Side-chain changes in a nanobody designed against a DUF4926 protein

The target was a DUF4926 domain-containing protein from Cyanobacteriota.

Target sequence: MKPQHPLFSQVVLTGDLPQYHLKRGDIATIVEHYHHQESQEDGYSLEGFDVPQITIEVTASQIMPLSDYLKEEAILSKFRNLSEHQQKQLEEYLDFLLQKDQTTPVN

Starting nanobody, numbered sequentially along the chain: QLQLVESGGGLVQAGGSMRLSCAASGSISGAAMGWHRQAPGKQRELVAAIRFWRTSYDDSVKGRFTISRDNTKNTVYLQMNSLKVEDTAVYYCARPSRSSDGYIYWGQGTQVTVSS

Structure prediction before any mutation:
């Protein structure tokens, strides 16, 4: 019963929408949810962009939760502040963790 | 600068009814409006939302609560029937901004207390 992106939750664009002069990372709020069946992903109406259209229509894959975006950006910021040597160490550790979790992979 | 002011809360016995009002300082026509609540020690949660003619309700209040709006009075209402002790919370009116980076305008809240 709970949708992937709840009403009134904050989301960010996962890619640019050049026709509206909007970019990946731009923030909006879910104001409508359109349920689609089977092979179509759900749609959403967004508000909170400073654009003439006011309401922008997107699919579920065109947005992600703001909280997830901020978490990812924080991790990237820390990585960028590491030395090249430290970056390599972190990459190797991430590879280790990903392998450890895939002892019985399921597609 | 939109301001939202809730009223109508108070003490009510379980099984009773109460109507909350949210007066907006500007036009709410075409806007999404919502009621959220926050019980002690819990996160604020969406209870009901209205946009145009479409309404949405949290499962815990469906069939008991009704959101409505009067655009000529710039007011949103929450009719609460068959109240339960679990409905005790501060109720907030909310409106997503139409142009401010996903900002949500909040009222100051009104206390609803349901006694057994």
């Amino acid at each position: 019963m709970k949708p992937q992106h709840p009403l009134f939750s904050q989301v960010v664009l996962t890619g640019d929408l050049p026709q509206y002069h909007l970019k990946r990372g731009d923030i909006a709020t879910i104001v409508e949810h359109y349920h689609h069946q089977e092979s179509q992903e759900d749609g959403y109406s967004l508000e909170g962009f400073d654009v003439p259209q006011i309401t922008i229509e997107v699919t579920a894959s065109q947005i992600m939760p703001l909280s997830d975006y901020l978490k990812e950006e924080a991790i990237l910021s820390k990585f960028r502040n590491l030395s090249e040597h430290q970056q390599k160490q972190l990459e190797e550790y991430l590879d280790f963790l990903l392998q450890k979790d895939q002892t019985t992979p399921v597609n | 600068q939109l301001q939202l002011v809730e009223s109508g809360g108070g003490l009510v016995q379980a099984g009773g009814s109460m109507r909350l009002s949210c007066a907006a300082s500007g036009s709410i026509s075409g806007a999404a409006m919502g009621w959220h609540r926050q019980a002690p020690g819990k996160q604020r949660e969406l209870v009901a939302a209205i946009r145009f003619w479409r309404t949405s309700y949290d499962d815990s209040v469906k069939g008991r609560f009704t959101i409505s709006r009067d655009n000529t009075k710039n007011t949103v209402y929450l009719q609460m029937n068959s109240l339960k002790v679990e409905d005790t919370a501060v109720y907030y009116c909310a409106r997503p901004s139409r142009s401010s980076d996903g900002y949500i305008y909040w009222g100051q809240g009104t206390q609803v207390t349901v006694s057994s």

All structures and changes in binding described here were predicted, not measured.

The first design combined R51A in the binder's CDR2 with D101S in CDR3. R51 had rested against target V31 and E32 and formed salt bridges with E32 and E47, while D101 had shared a backbone hydrogen bond with target G48. This variant was predicted to bind far worse than the starting sequence, which remained the parent. It could not be placed on the target with confidence. Losing a positive charge beside the glutamates was a plausible cause, though the two changes were not separated.

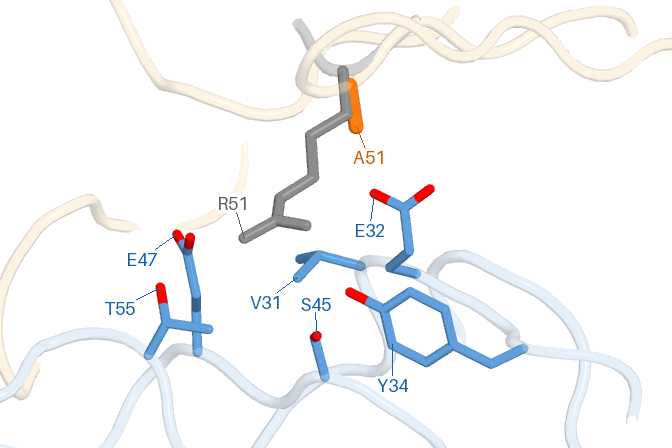
R51A overlaid on the earlier pose near target V31, E32 and E47, with the old side chain gray, the new one orange and target residues blue. These views use one predicted model apiece and draw its polar contacts as dashes; only those that persist from model to model count as bonds in the text.

D101G, on its own, removed the side chain from the aspartate whose backbone bonded to target G48. The predicted verdict was an improved binder, and this became the parent sequence. Glycine kept the bond, and binder R98 gained its own backbone bond to G48, although binder G102 and I104 lost contacts with target T29. Glycine may have let the loop settle more comfortably, or helped by removing a negative charge near an acidic surface.

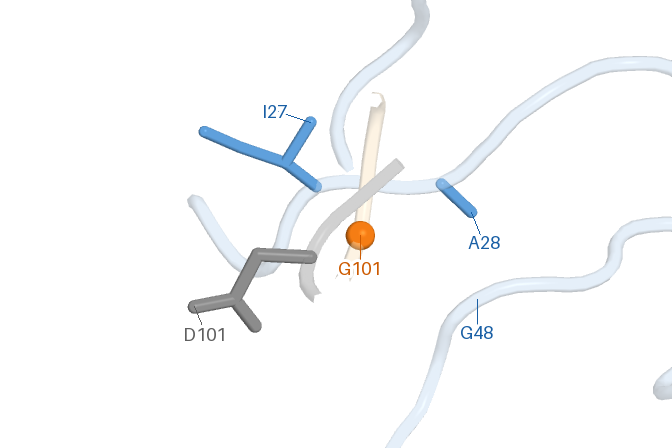
D101G beside target I27, A28 and G48.

Next door, G102T put a branched side chain on a CDR3 glycine whose backbone hydrogen-bonded to target Q10. The prediction came down to much poorer binding, and the change was dropped. No reliable pose emerged, so the contacts offered no explanation. Threonine may have fitted poorly with the loop shape in this particular sequence.

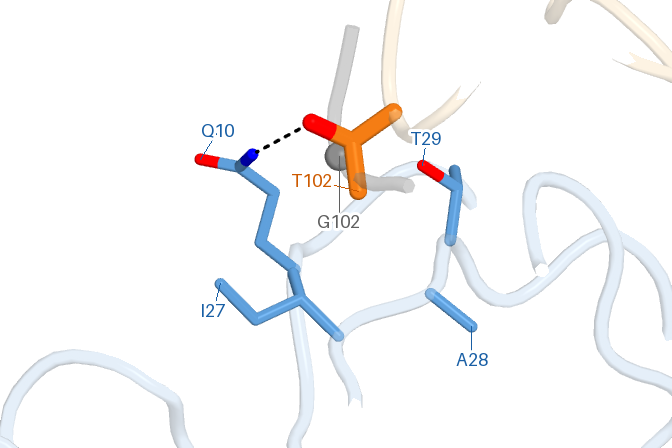
G102T with target Q10, I27, A28 and T29.

G34V added bulk at a CDR1 position that had only grazed target F8. It was predicted to make the nanobody bind far worse, and the parent kept its glycine. The bound arrangement became uncertain. Since F8 was already surrounded by binder residues, including A32, H36, A94 and P96, valine probably took up room that the aromatic ring needed.

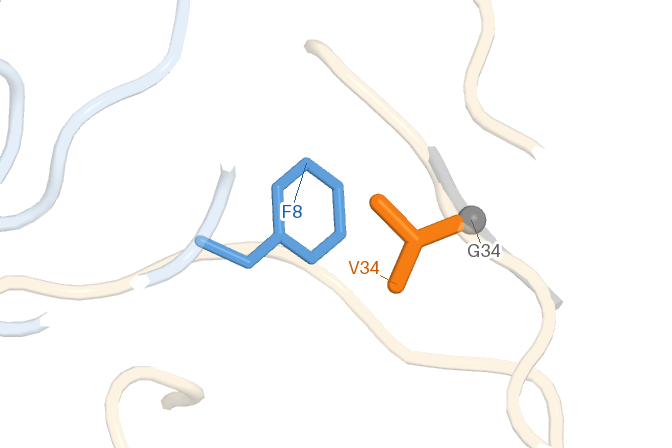
G34V overlaid on the earlier pose beside target F8.

The next design paired S99G with G101A in CDR3. S99 had lightly brushed target G48, F49 and D50, and G101 had bonded to the G48 backbone. For this variant, the modelled interface was weaker, and neither change was kept. G99 and A101 preserved those contacts, and binder G102 gained hydrogen bonds to target T29 and G48. However, binder R98 lost its bond to G48, and binder A49 came away from target F8. Moving the glycine may have put flexibility in a less useful place, but neither change could be blamed alone.

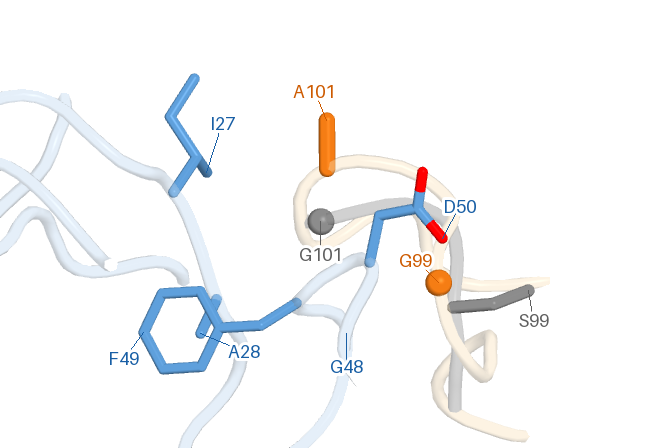
S99G and G101A near target I27, A28, G48, F49 and D50.

P96L replaced a CDR3 proline nestled against F8, T29 and V31 on the target's strands. The computed verdict was a badly impaired binder, so proline stayed. The variant had no dependable pose. Leucine is also hydrophobic, which suggested that the site depended on proline's compact shape or its restraint of the backbone.

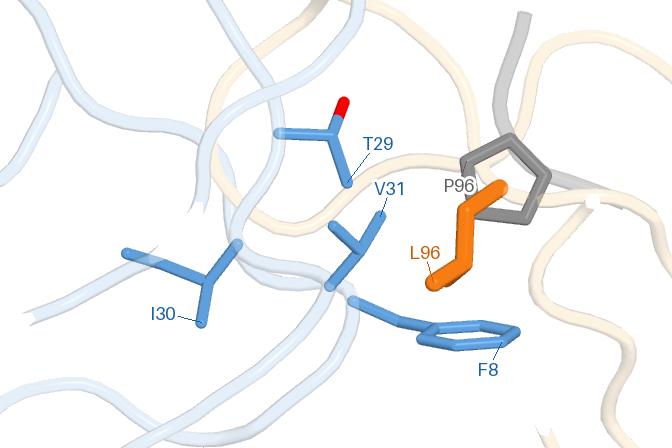
P96L overlaid on the earlier pose with target F8, T29, I30 and V31.

Y103W enlarged a CDR3 aromatic residue that had made only glancing contact with target T29. The upshot was much poorer predicted binding, and the parent was unchanged. No convincing complex was found. Tyrosine's slight contact did not explain so large a loss, though the bigger ring might have disturbed the loop itself.

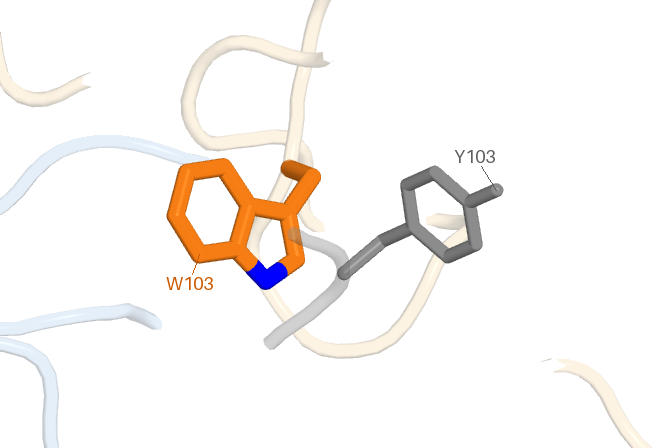
Y103W, with no target residue close enough to be drawn.

S100R placed a long, positive side chain at a CDR3 position that just reached target G48. The change was expected to make the nanobody bind better, and it joined D101G in the parent sequence. Arginine itself still only skimmed G48, and the gains appeared around it. Binder R98 formed a backbone bond with target D50, binder S99 settled against D50, and the backbone of binder G102 bonded to target T29. A shift in the loop, perhaps aided by attraction to the acidic surface, could account for this.

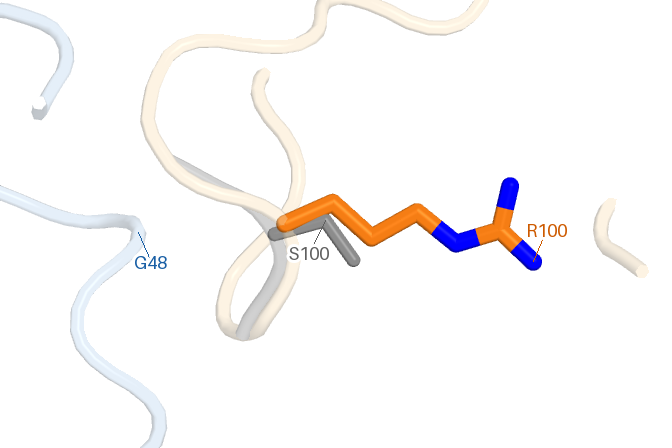
S100R beside target G48.

G102T was then tried in this new parent, where the glycine backbone bonded to target Q10 and T29. The variant was predicted to bind far worse and was set aside. Threonine lay against target Q10 and I27 in place of those bonds. Binder R98 gained a salt bridge to target E47 and binder G101 bonded to T29, but the recent contacts of R98 and S99 with target D50 disappeared. Accommodating threonine here seemed to pull the loop away from D50.

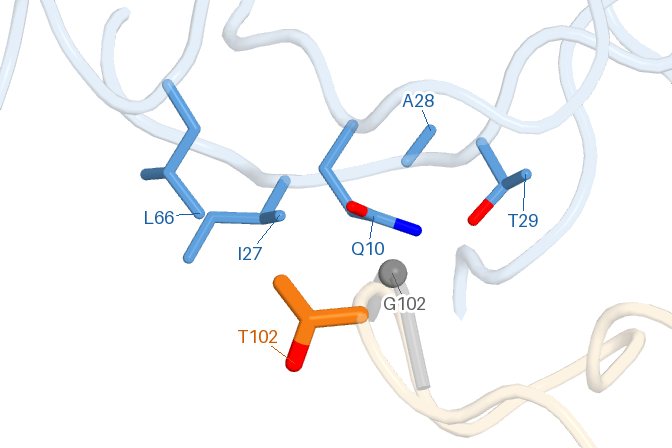
G102T with target Q10, I27, T29 and L66.

I104Y swapped a CDR3 isoleucine that leaned on target F8 for an aromatic residue. The prediction was of a severely impaired binder, and the change was not carried forward. Its position on the target was unresolved. The longer, flat tyrosine probably did not fit the space beside F8.

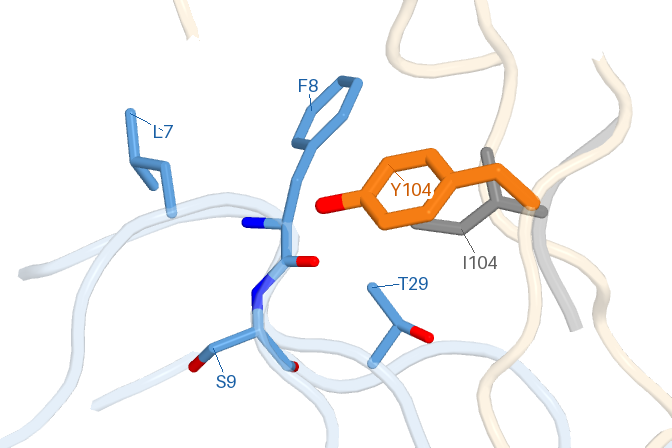
I104Y overlaid on the earlier pose near target L7, F8, S9 and T29.

I104N put a small polar amide at that same contact with target F8. The result was much poorer computed binding, again without a trustworthy pose, and isoleucine stayed. Asparagine would offer little to a nonpolar ring. Together, the two replacements suggested that this position needed both hydrophobic character and a suitable size.

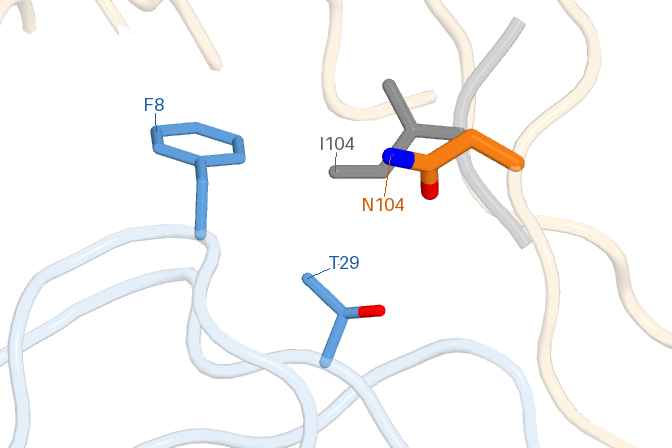
I104N beside target F8 and T29.

G102Q gave a long polar side chain to the binder glycine that bonded to target Q10 and T29. It was predicted to make the nanobody bind worse and was dropped. Glutamine found no lasting partner. Binder R98, R100 and Y103 gained contacts with target E47, D50 and Q10, respectively, but binder A49 and R54 lost close contact with target F8 and E32, and R98 lost its backbone bond to target G48. The rearrangement apparently cost more than it returned.

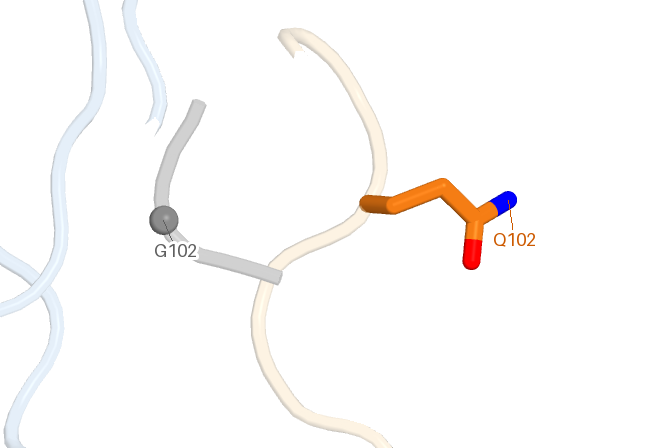
G102Q with the old binder overlaid on the new pose and no target residue close enough to be drawn.

R98F replaced a CDR3 arginine whose backbone bonded to target G48 and D50. For this variant, the predicted interface was weaker, so the parent kept R98. Phenylalanine rested against target E47 without those bonds. Binder I104 gained contact with target T29, while binder S99 lost contact with D50. An uncharged ring was probably a poorer match than arginine for this acidic stretch.

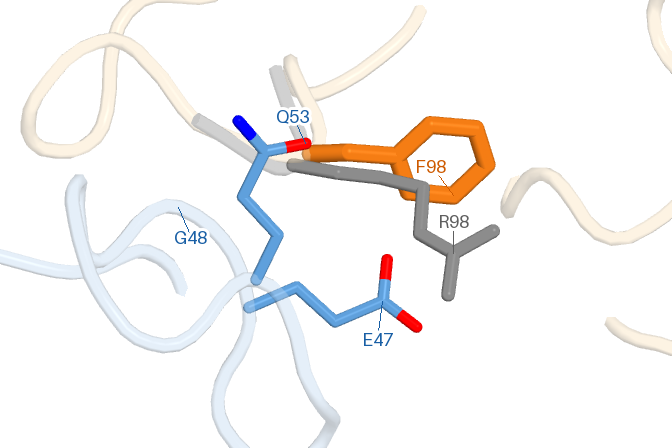
R98F near target E47, G48 and Q53.

R51T shortened the CDR2 arginine that lay against target V31, formed a salt bridge with E32 and hydrogen-bonded to T55. The modelled verdict was a greatly impaired binder, and arginine was retained. Threonine still touched E32 and hydrogen-bonded to it, but the salt bridge and the other contacts were gone, as was the bond from binder R98 to target G48. In line with the earlier design containing R51A, this suggested that reach and positive charge mattered here.

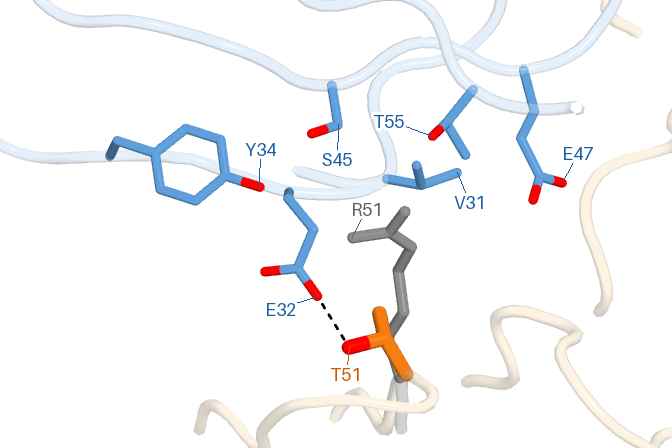
R51T with target V31, E32, E47 and T55.

Another design combined W53E in CDR2 with G102T in CDR3. W53 had no consistent contact with the target, while the G102 backbone bonded to target Q10 and T29. The outcome was improved predicted binding, and both changes entered the parent sequence. Neither new residue held a steady contact. Binder R98 gained a salt bridge to target E47, and binder S99 lost contact with target D50. Because G102T alone had fared far worse in the same parent, W53E evidently made the difference in this pairing, although it was never tried alone. The contacts did not explain how.

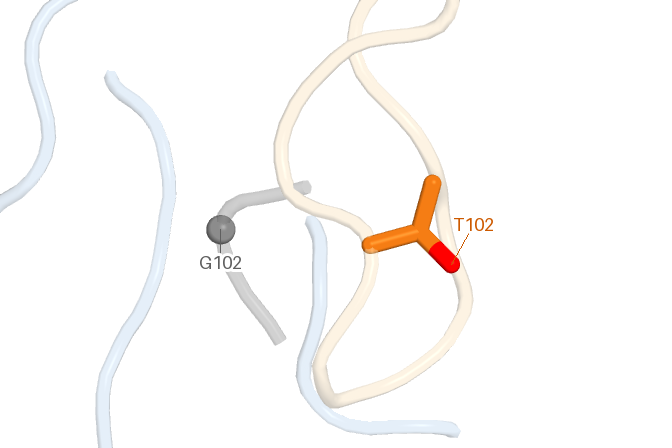
G102T with the old binder overlaid on the new pose and no target residue close enough to be drawn.

R100A and Y103K were then made together in CDR3. In the current parent, R100 formed a salt bridge with target D26, bonded to the backbones of G48 and F49, and lay along F49 and D50. Binder Y103 sat against target Q10 and I27, with its backbone bonded to T29. The pair was predicted to make the nanobody bind far worse and was discarded. A100 only brushed the target's G48 to D50 loop, and K103 held no stable contact. Either loss could have contributed.

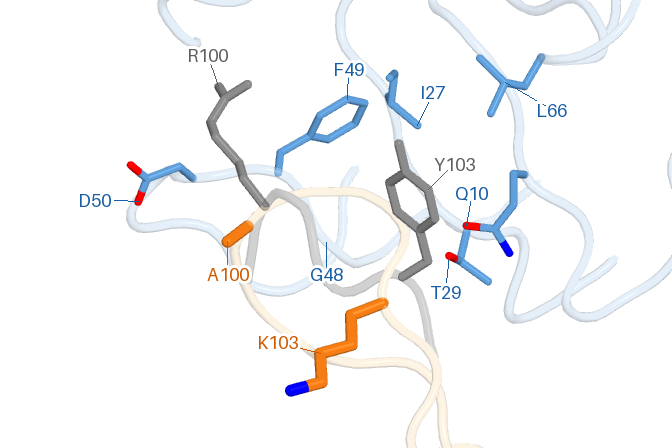
R100A and Y103K near target Q10, I27, T29, G48, F49 and D50.

Y103E changed only the tyrosine that contacted target Q10, I27 and T29. This variant was expected to bind worse, and tyrosine stayed. Glutamate kept just a faint contact with Q10. It likely could not replace the ring's broad surface against I27, and its charge may have been unwelcome near the target's acidic residues.

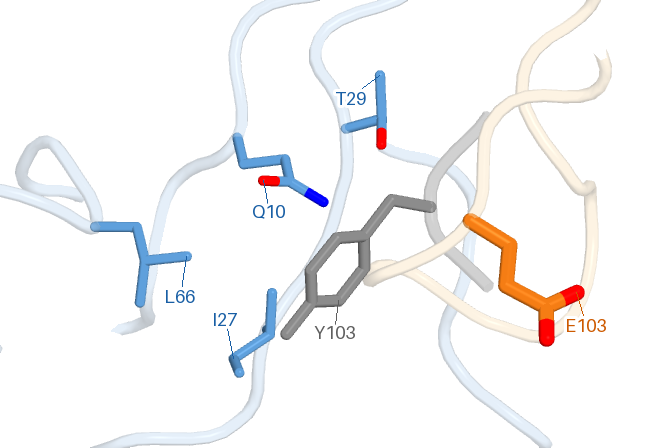
Y103E with target Q10, I27, T29 and L66.

P96S put a small polar residue in place of the binder proline seated on target F8, T29 and V31. The predicted verdict was a heavily impaired binder, leaving the parent unchanged. Serine traded those contacts for a hydrogen bond to target E47, and binder R51 no longer pressed against target E32. The new bond apparently could not make up for the snug fit of the proline ring.

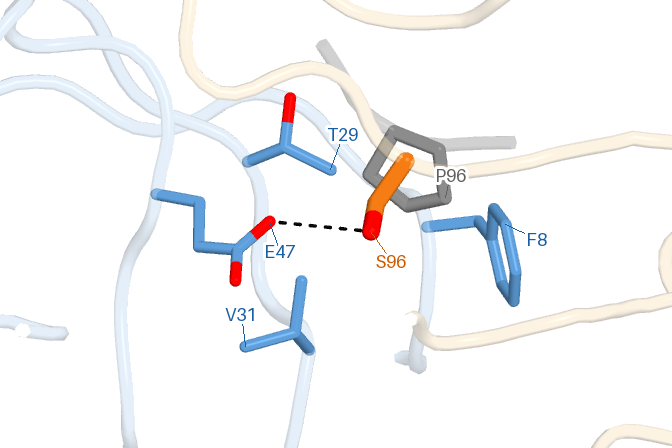
P96S with target F8, T29, V31 and E47.

P96L was also tried in this parent, replacing the same proline against target F8, T29 and V31. The prediction again came down to much poorer binding, with no reliable pose, and the change was rejected. With both a small polar residue and a larger hydrophobic one disfavored, proline's shape and rigidity were the likeliest requirements.

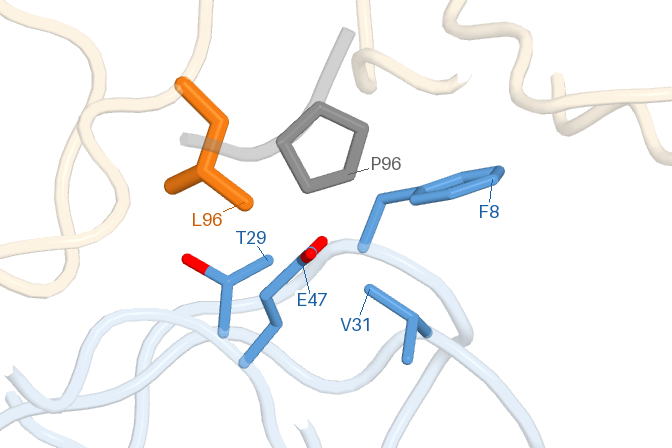
P96L with target F8, T29, V31 and E47.

The best design overall carried W53E, S100R, D101G and G102T. It was predicted to bind far better than the starting nanobody, with moderate confidence in its modelled interface.

Final sequence: QLQLVESGGGLVQAGGSMRLSCAASGSISGAAMGWHRQAPGKQRELVAAIRFERTSYDDSVKGRFTISRDNTKNTVYLQMNSLKVEDTAVYYCARPSRSRGTYIYWGQGTQVTVSS

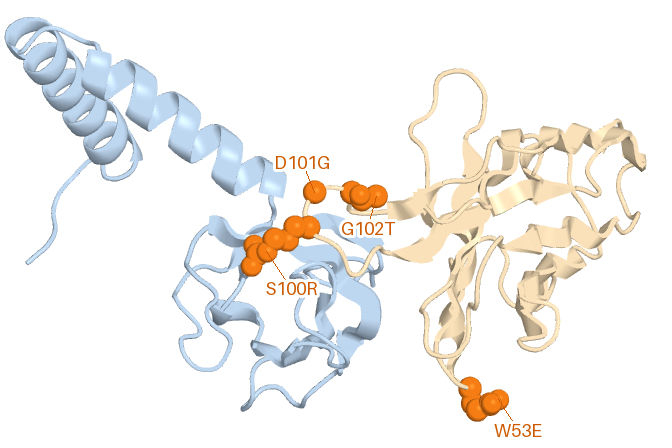
The whole final complex, with the target pale blue, the binder pale orange and the side chains that differ from the start shown as orange spheres.

For this target, the predictions favored a closely fitted, mostly nonpolar pocket around its F8. Binder A32, H36, L46, A49, A94, P96 and I104 lined that pocket and extended it over target L7, T29 and V31. Proline at 96, isoleucine at 104 and glycine at 34 outperformed every replacement tried, so extra bulk or new polar groups at those positions were best avoided.

The target's acidic residues favored arginine partners: binder R51 and R54 at target E32, binder R98 at target E47, and binder R100 at target D26 and along F49 and D50. Every design that removed R51, R98 or R100 had poorer predicted binding. CDR3 also held the target's G48 to D50 loop through backbone hydrogen bonds, and did best with glycine at 101.

At binder position 103, the predictions favored tyrosine, which ended up against target Q10 and I27, over a larger ring or a negative charge. Position 102 depended on context. Glycine beat threonine and glutamine as single changes, and threonine was favored only alongside E53, so those two binder residues were best treated as a pair.